Researcher: The target is bacterial ribosome-binding factor A: METTRQNKISRLLQKELSEIFLLQTKAMPGILISVSAVRISPDMSIARVYLSVFPSEKAEEMVKNINENMKSIRFELGTRVRHQLRIIPELKFFVDDSLDYIEKIDSLLK

The starting nanobody, numbered sequentially along its chain, is: QVQLVESGGGMVQPGGSLRLSCAASGFTFDFYEDAWVRRAPGKGPEWVSTIFQLLGPTYYADSVKGRFTISRDNAKNTLYLQMNSLKPEDTALYYCARRTIDFDGDERSTRLYWGQGTQVTVSS

Predicted structure:
Amino acid sequence: METTRQNKISRLLQKELSEIFLLQTKAMPGILISVSAVRISPDMSIARVYLSVFPSEKAEEMVKNINENMKSIRFELGTRVRHQLRIIPELKFFVDDSLDYIEKIDSLLK
Amino acid sequence: QVQLVESGGGMVQPGGSLRLSCAASGFTFDFYEDAWVRRAPGKGPEWVSTIFQLLGPTYYADSVKGRFTISRDNAKNTLYLQMNSLKPEDTALYYCARRTIDFDGDERSTRLYWGQGTQVTVSS
């Protein structure tokens, strides 16, 4: 169970990371990255960030590259949220798009 | 009690327009994404469009790109599909869908909700 503060921080991180990825993908035609969810640890040291990537075939490669550039992304996040957070969590990024079409199709085949 | 209710379907001639609505209620999840899916007579479900939370990037199936526009009004908790330049092959039962993401401790889980559908018929 997340506290109200953890929920607020998760929503803040979702918003700001979404904007960072929107700006970064402007130069990448045909690529879309969405922040589907953020889970922050109770001590607020680590944020697990789940990404939906389209096309889904590029998801694993893109998320791997994003993790390799985590420090740069975290720095940009810090400049955006410096007034709300004293400590910027370490970021870990995960794929969350491989089930979008399959889950929807399977659920509708009832 | 979560609920999705589609409306706005009907009969229209080729080249016409319709705007579908999907009212969402009872959802208390922090994370979700919304979509339109359609099922034509005698066919399986076909994904139409997705709109992501917050900044609202949108993504469309090739068959509807340029003709359909997905949008969401967060104040009304309502999802829309504006359908222009309708063709007979767009005839289908249109469902809105919401995929929610929840956490039990560190374990992520997802659920898919959909409504009853609204019928769109494009014919002379």

Modeller: All structures and binding changes here are predictions, not measurements.

Researcher: Does the binder's association weaken or strengthen with aspartate in place of Gln53 and glycine in place of Leu55, both in CDR2?

Modeller: Neither is predicted, so the start remains the template, the best design so far. Position 53 trades a hydrogen bond to target Gln14 for a salt bridge with Arg11, while glycine gives up leucine's packing against target Ser18 and Glu19. Gains and losses may cancel.

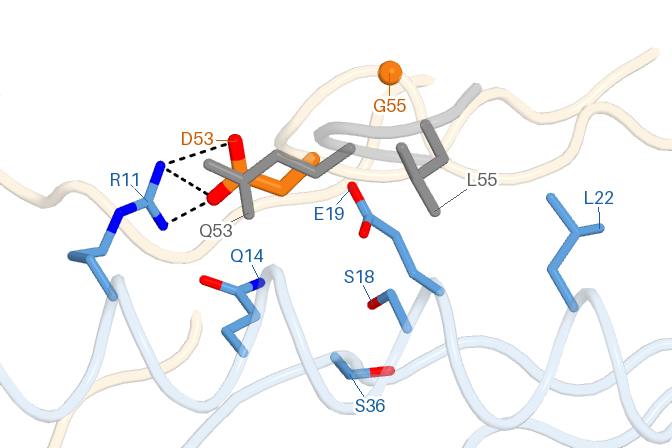
Aspartate in place of Gln53 and glycine in place of Leu55, with old side chains gray, new ones orange, and target residues including Arg11, Gln14 and Ser18 blue. In every panel, a dashed line is a polar contact in that particular model; the text counts only contacts that most of the models share.

Researcher: Is the binder better with isoleucine in place of Leu54 in CDR2 and tryptophan in place of Leu112 in CDR3?

Modeller: No, it is predicted to be far poorer. Leu54 rests against target Gln14 and Lys15, and Leu112 only grazes target Lys104. The variant cannot be placed reliably, so its contacts offer no explanation.

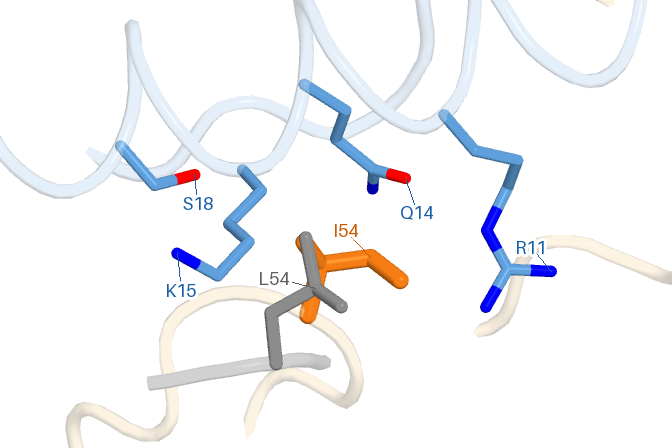
Isoleucine in place of Leu54, overlaid on the template's pose beside target Gln14 and Lys15.

Researcher: Assume threonine in place of Leu55 and glutamate in place of CDR3's Asp106. Does binding drop?

Modeller: No, it is predicted to stay level, and the template stands. Threonine keeps target Ser18 but loses Glu19, while the longer glutamate settles against target Arg48, which aspartate only brushes. Position 55 again seems tolerant.

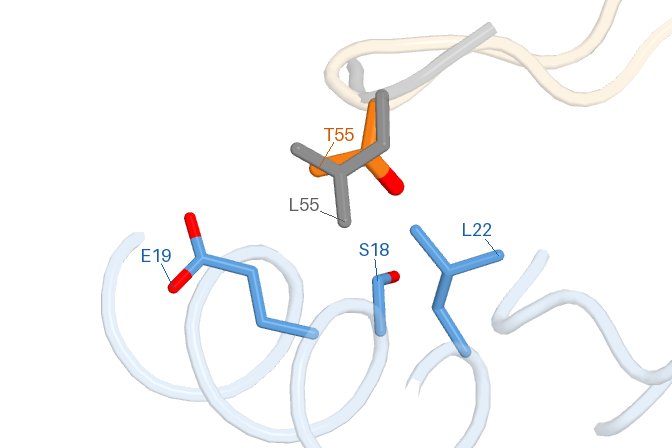
Threonine in place of Leu55, with target Ser18, Glu19 and Leu22.

Researcher: What's the verdict on glutamine in place of Arg108 and arginine in place of Leu112, both in CDR3?

Modeller: Unfavourable, with far weaker predicted binding. Arg108 lies against target Tyr50 and forms a salt bridge with Asp96. Neutral glutamine cannot supply that charge, though the complex is too uncertain to show which mutation matters.

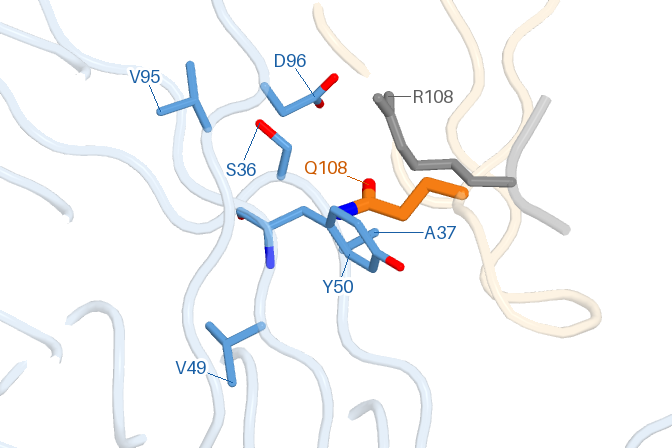
Glutamine in place of Arg108, overlaid on the template's pose beside target Tyr50 and Asp96.

Researcher: Do asparagine in place of CDR1's Phe31 and proline in place of Arg108 reduce affinity?

Modeller: Yes, predicted affinity decreases. No dependable pose emerges, but the pair removes both the ring covering target Gln14, Ala37 and Val38 and the charge facing target Asp96. Either loss could hurt.

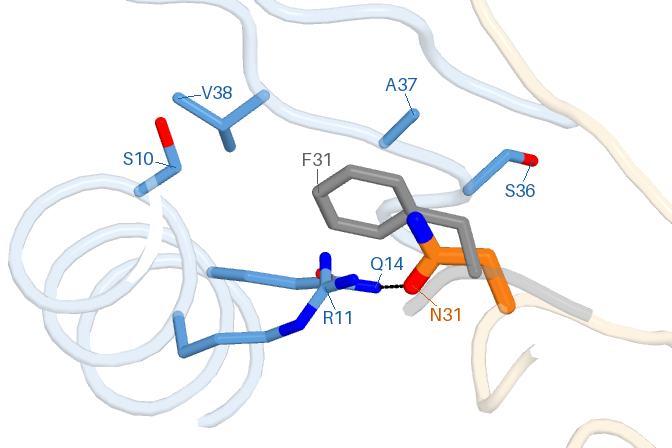
Asparagine in place of Phe31, with target Gln14, Ala37 and Val38.

Researcher: Could phenylalanine in place of CDR1's Glu33 and glutamate in place of Gln53 give a tighter hold?

Modeller: No, the modelled hold is far looser. In the template, Glu33 skims target Ser36 and Ser52, and Gln53 hydrogen-bonds to target Gln14. The new arrangement is uncertain, leaving the cause open.

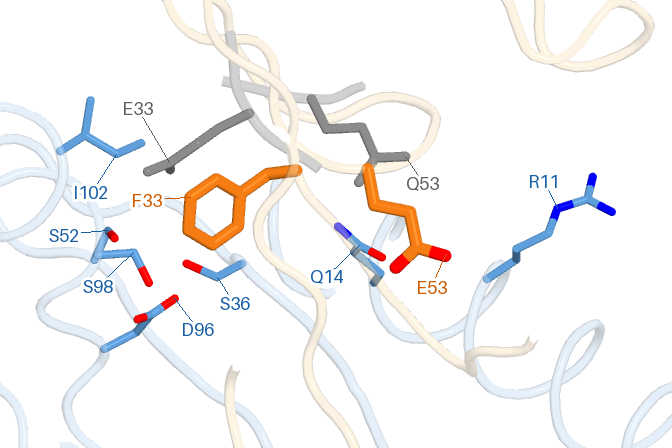
Phenylalanine in place of Glu33 and glutamate in place of Gln53, with target Gln14, Ser36 and Ser52.

Researcher: Do glutamine in place of Glu33 and tryptophan in place of CDR2's Tyr59 weaken or strengthen the association?

Modeller: They are predicted to strengthen it, and both enter the template. Tyrosine contacts target Phe54, whereas the larger tryptophan also reaches Leu32, plausibly burying more hydrophobic surface. Position 33 still makes only light contact, but losing its charge may ease repulsion from target Asp96.

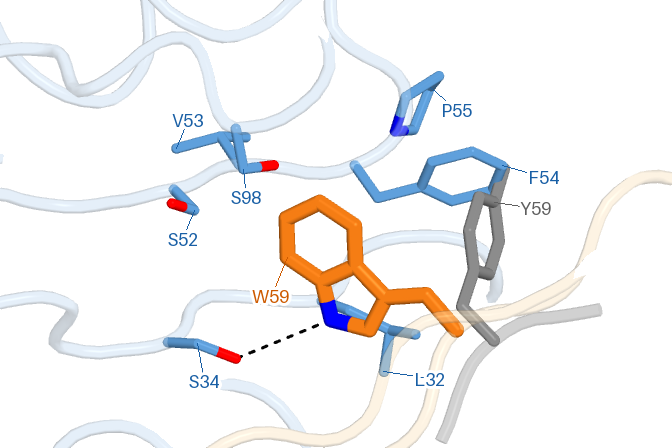
Tryptophan in place of Tyr59, with target Leu32 and Phe54.

Researcher: Does a version with threonine in place of Gln53 and histidine in place of Arg108 beat this template?

Modeller: No, it is predicted to bind far more poorly, with no trustworthy pose. These shorter side chains may miss the hydrogen bond to target Gln14 and the salt bridge to target Asp96, respectively.

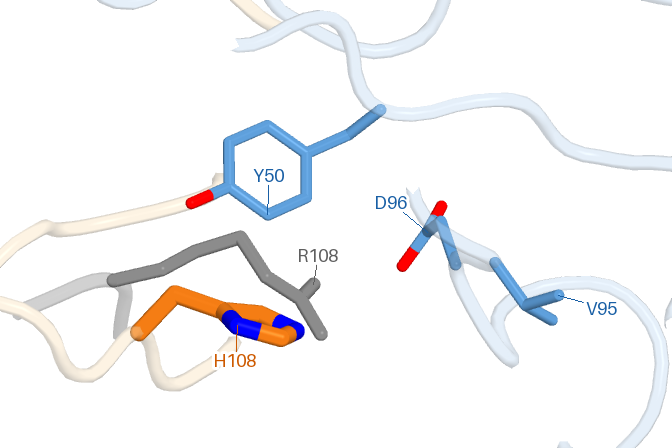
Histidine in place of Arg108, with target Tyr50 and Asp96.

Researcher: Suppose leucine goes in place of both Phe31 and CDR2's Thr50. Does binding drop?

Modeller: Yes, it is predicted to drop sharply. Leucine may cover target Ala37 and Val38 less well than Phe31 does, while Thr50 hardly meets target Tyr101. The new contacts cannot be established.

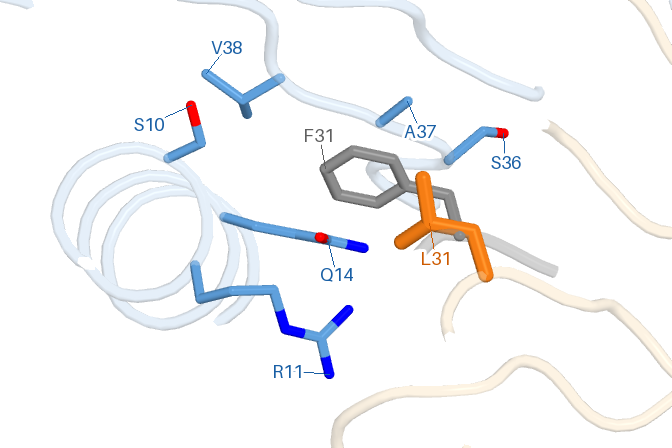
Leucine in place of Phe31, with target Gln14, Ala37 and Val38.

Researcher: What's the verdict on asparagine in place of Phe52 and valine in place of Leu54, both in CDR2?

Modeller: Favourable: predicted binding improves, and both join the template. Asparagine keeps target Ser34, loses Ser52 and hydrogen-bonds to the Val35 backbone. Valine keeps target Gln14 but loses Lys15. Binder Gln33 also gains a hydrogen bond to target Ser52, so polar contacts may outweigh lost packing.

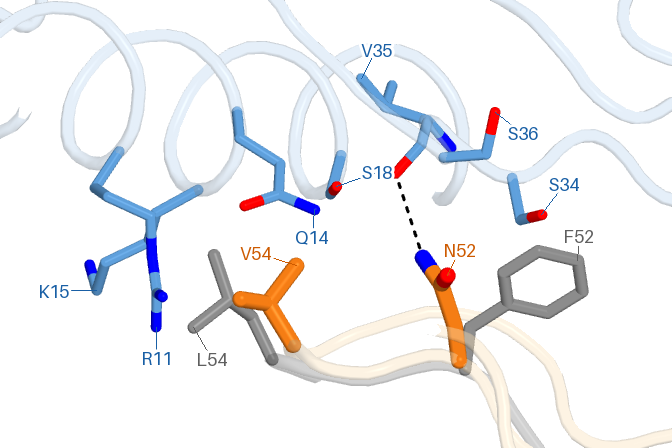
Asparagine in place of Phe52 and valine in place of Leu54, with target Gln14, Ser34 and Val35.

Researcher: Could phenylalanine in place of Asn52 and arginine in place of CDR3's Ser109 tighten the hold?

Modeller: Yes, the predicted hold is far tighter, making this the template. The restored ring gives up the backbone hydrogen bond but spans target Leu32, Ser34, Ser52, Phe54 and Ser98, while binder Val54 gains target Lys15 and Ser18. Position 109 has no lasting contact before or after. Since removing and restoring the ring both accompany gains, it cannot take sole credit.

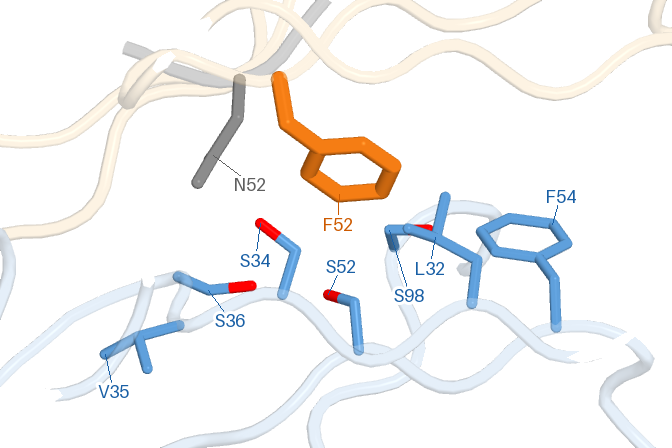
Phenylalanine in place of Asn52, with target Leu32, Ser34, Phe54 and Ser98.

Researcher: Do phenylalanine in place of Thr50 and leucine in place of Trp59 weaken or strengthen the association?

Modeller: They weaken it in the prediction. Phenylalanine engages target Leu99 and Tyr101, where threonine only grazes Leu99. Leucine keeps target Leu32 and Phe54 but loses Gly30 and Pro55, perhaps costing more than the new ring adds.

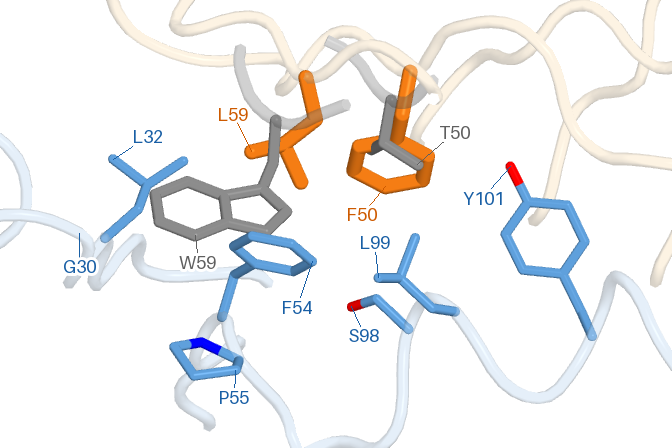
Leucine in place of Trp59 and phenylalanine in place of Thr50, with target Leu32, Phe54, Leu99 and Tyr101.

Researcher: Is the binder better with histidine in place of Gln53 and asparagine in place of CDR3's Thr110?

Modeller: No, it is expected to be far poorer. Histidine loses the hydrogen bond to target Gln14 and finds no replacement, a plausible cause. Position 110 merely shifts a faint contact from target Asp100 to Asp97.

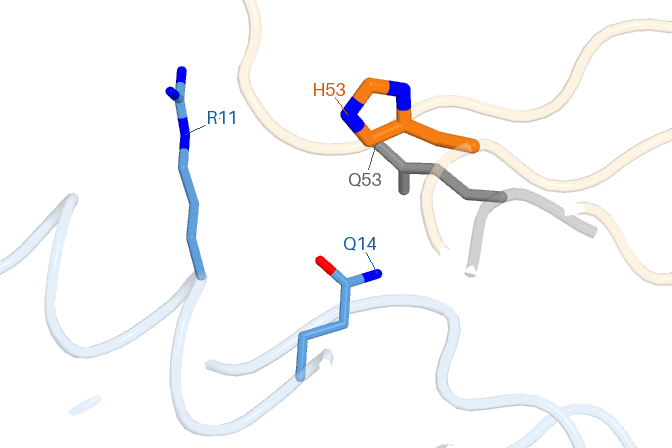
Histidine in place of Gln53, with target Arg11 and Gln14.

Researcher: Assume glutamate in place of Trp59 and methionine in place of Leu112. Does binding fall?

Modeller: Yes, a steep fall is predicted. Glutamate loses target Gly30 and Pro55 and sets a charge against hydrophobic Leu32 and Phe54. Leu112 now meets target Tyr101 and Ile105, and methionine keeps only Tyr101. Both mutations may erode nonpolar packing.

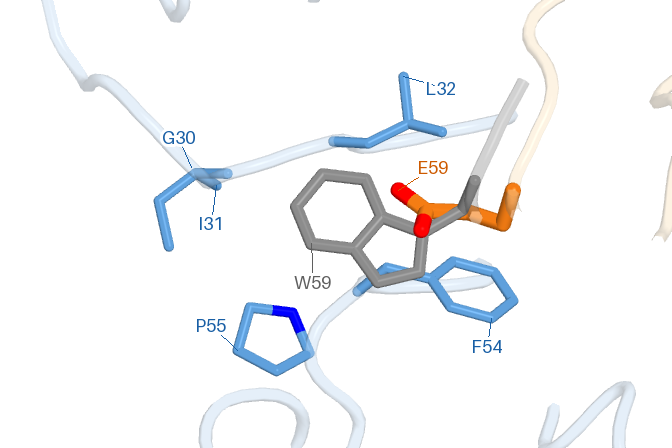
Glutamate in place of Trp59, with target Leu32, Phe54 and Pro55.

Researcher: What's the verdict on tyrosine in place of Trp59 and proline in place of Arg108?

Modeller: Unfavourable, with much weaker computed binding. Tyrosine adds a hydrogen bond to target Ser34 but loses Gly30 and Pro55. Proline still touches target Tyr50 but cannot pair with Asp96. The new bond apparently fails to compensate.

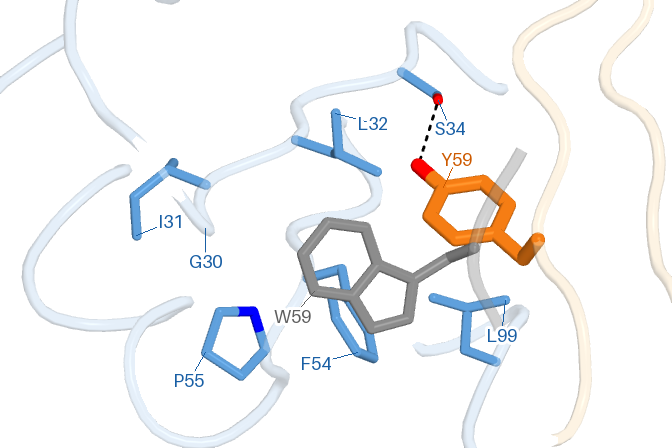
Tyrosine in place of Trp59, with target Leu32, Ser34 and Phe54.

Researcher: Do threonine in place of Val54 and alanine in place of Arg108 reduce affinity?

Modeller: Yes, modelled affinity decreases greatly. Threonine resembles valine in shape, keeps target Gln14 and Lys15, and hydrogen-bonds to Ser18. Alanine loses both target Tyr50 and Asp96, making it the likelier cause.

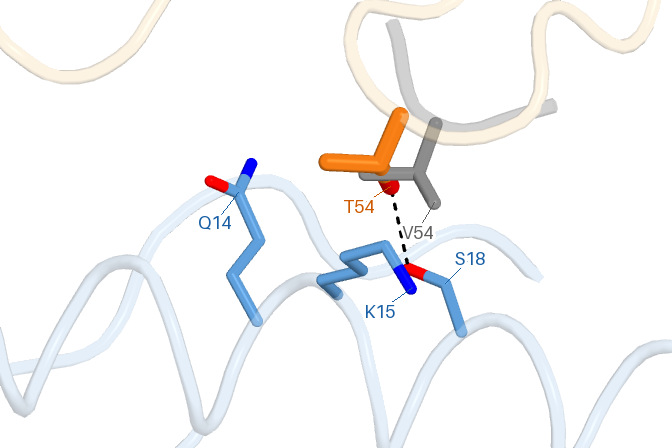
Threonine in place of Val54, with target Gln14, Lys15 and Ser18.

Researcher: Could glycine in place of Gln53 and lysine in place of Leu112 tighten the hold?

Modeller: No, a far looser hold is predicted. Glycine forfeits the hydrogen bond to target Gln14. Lysine swaps packing against target Tyr101 and Ile105 for a salt bridge with Asp100, which seemingly cannot repay the losses.

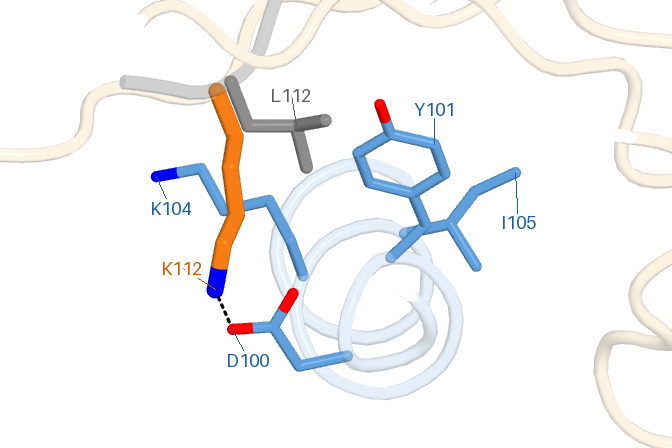
Lysine in place of Leu112, with target Asp100, Tyr101 and Ile105.

Researcher: Do tyrosine in place of Gln33 and glutamine in place of CDR3's Arg99 weaken or strengthen the association?

Modeller: They are predicted to weaken it greatly. Tyrosine makes firmer contacts, with target Ser36, Asp96 and Leu99. But Gln99 keeps only target Ser98, losing salt bridges to Asp96 and Asp100, a hydrogen bond to the Asp97 backbone and packing against Tyr101. This acidic stretch probably favours a positive partner.

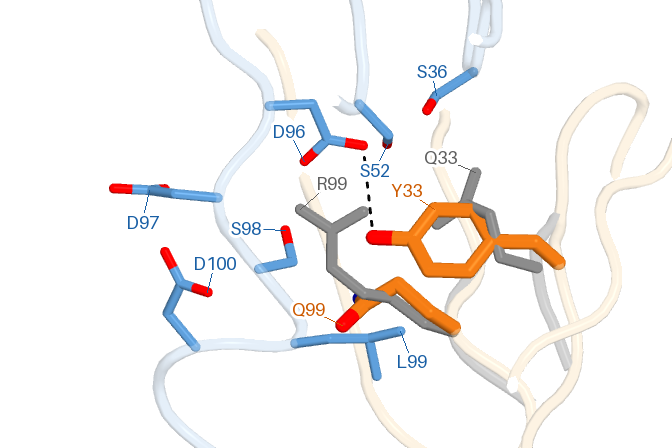
Glutamine in place of Arg99 and tyrosine in place of Gln33, with target Asp96, Ser98 and Asp100.

Researcher: Which design ranks best overall?

Modeller: The one carrying Gln33, Val54, Trp59 and Arg109, predicted to bind far better than the start: QVQLVESGGGMVQPGGSLRLSCAASGFTFDFYQDAWVRRAPGKGPEWVSTIFQVLGPTWYADSVKGRFTISRDNAKNTLYLQMNSLKPEDTALYYCARRTIDFDGDERRTRLYWGQGTQVTVSS

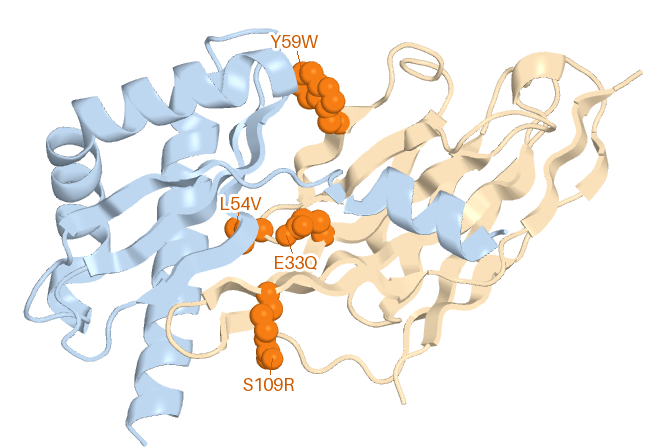
The final complex, with the target pale blue, the binder pale orange and side chains that differ from the start as orange spheres.

Researcher: What does this target want from a binder?

Modeller: Mutations come in pairs, so individual roles are inferred. The predictions favour broad aromatic side chains: binder Trp59 and Phe52 over target Leu32 and Phe54, and binder Phe31 over target Ala37 and Val38. They favour arginines at binder 99 and 108 facing target Asp96, glutamine at 53 bonding to target Gln14, compact valine at 54 on that same helix, and leucine at 112 against target Tyr101 and Ile105. Binder Phe103 and framework residues such as Trp47 add packing but go untested.

Binder position 55 appears tolerant, and Asp53 and Asn52 are each accommodated in one pairing. The predictions disfavour pairs that shrink Phe31 or Trp59, replace Leu112, or remove Arg99 or Arg108, even when a new hydrogen bond or salt bridge forms in exchange.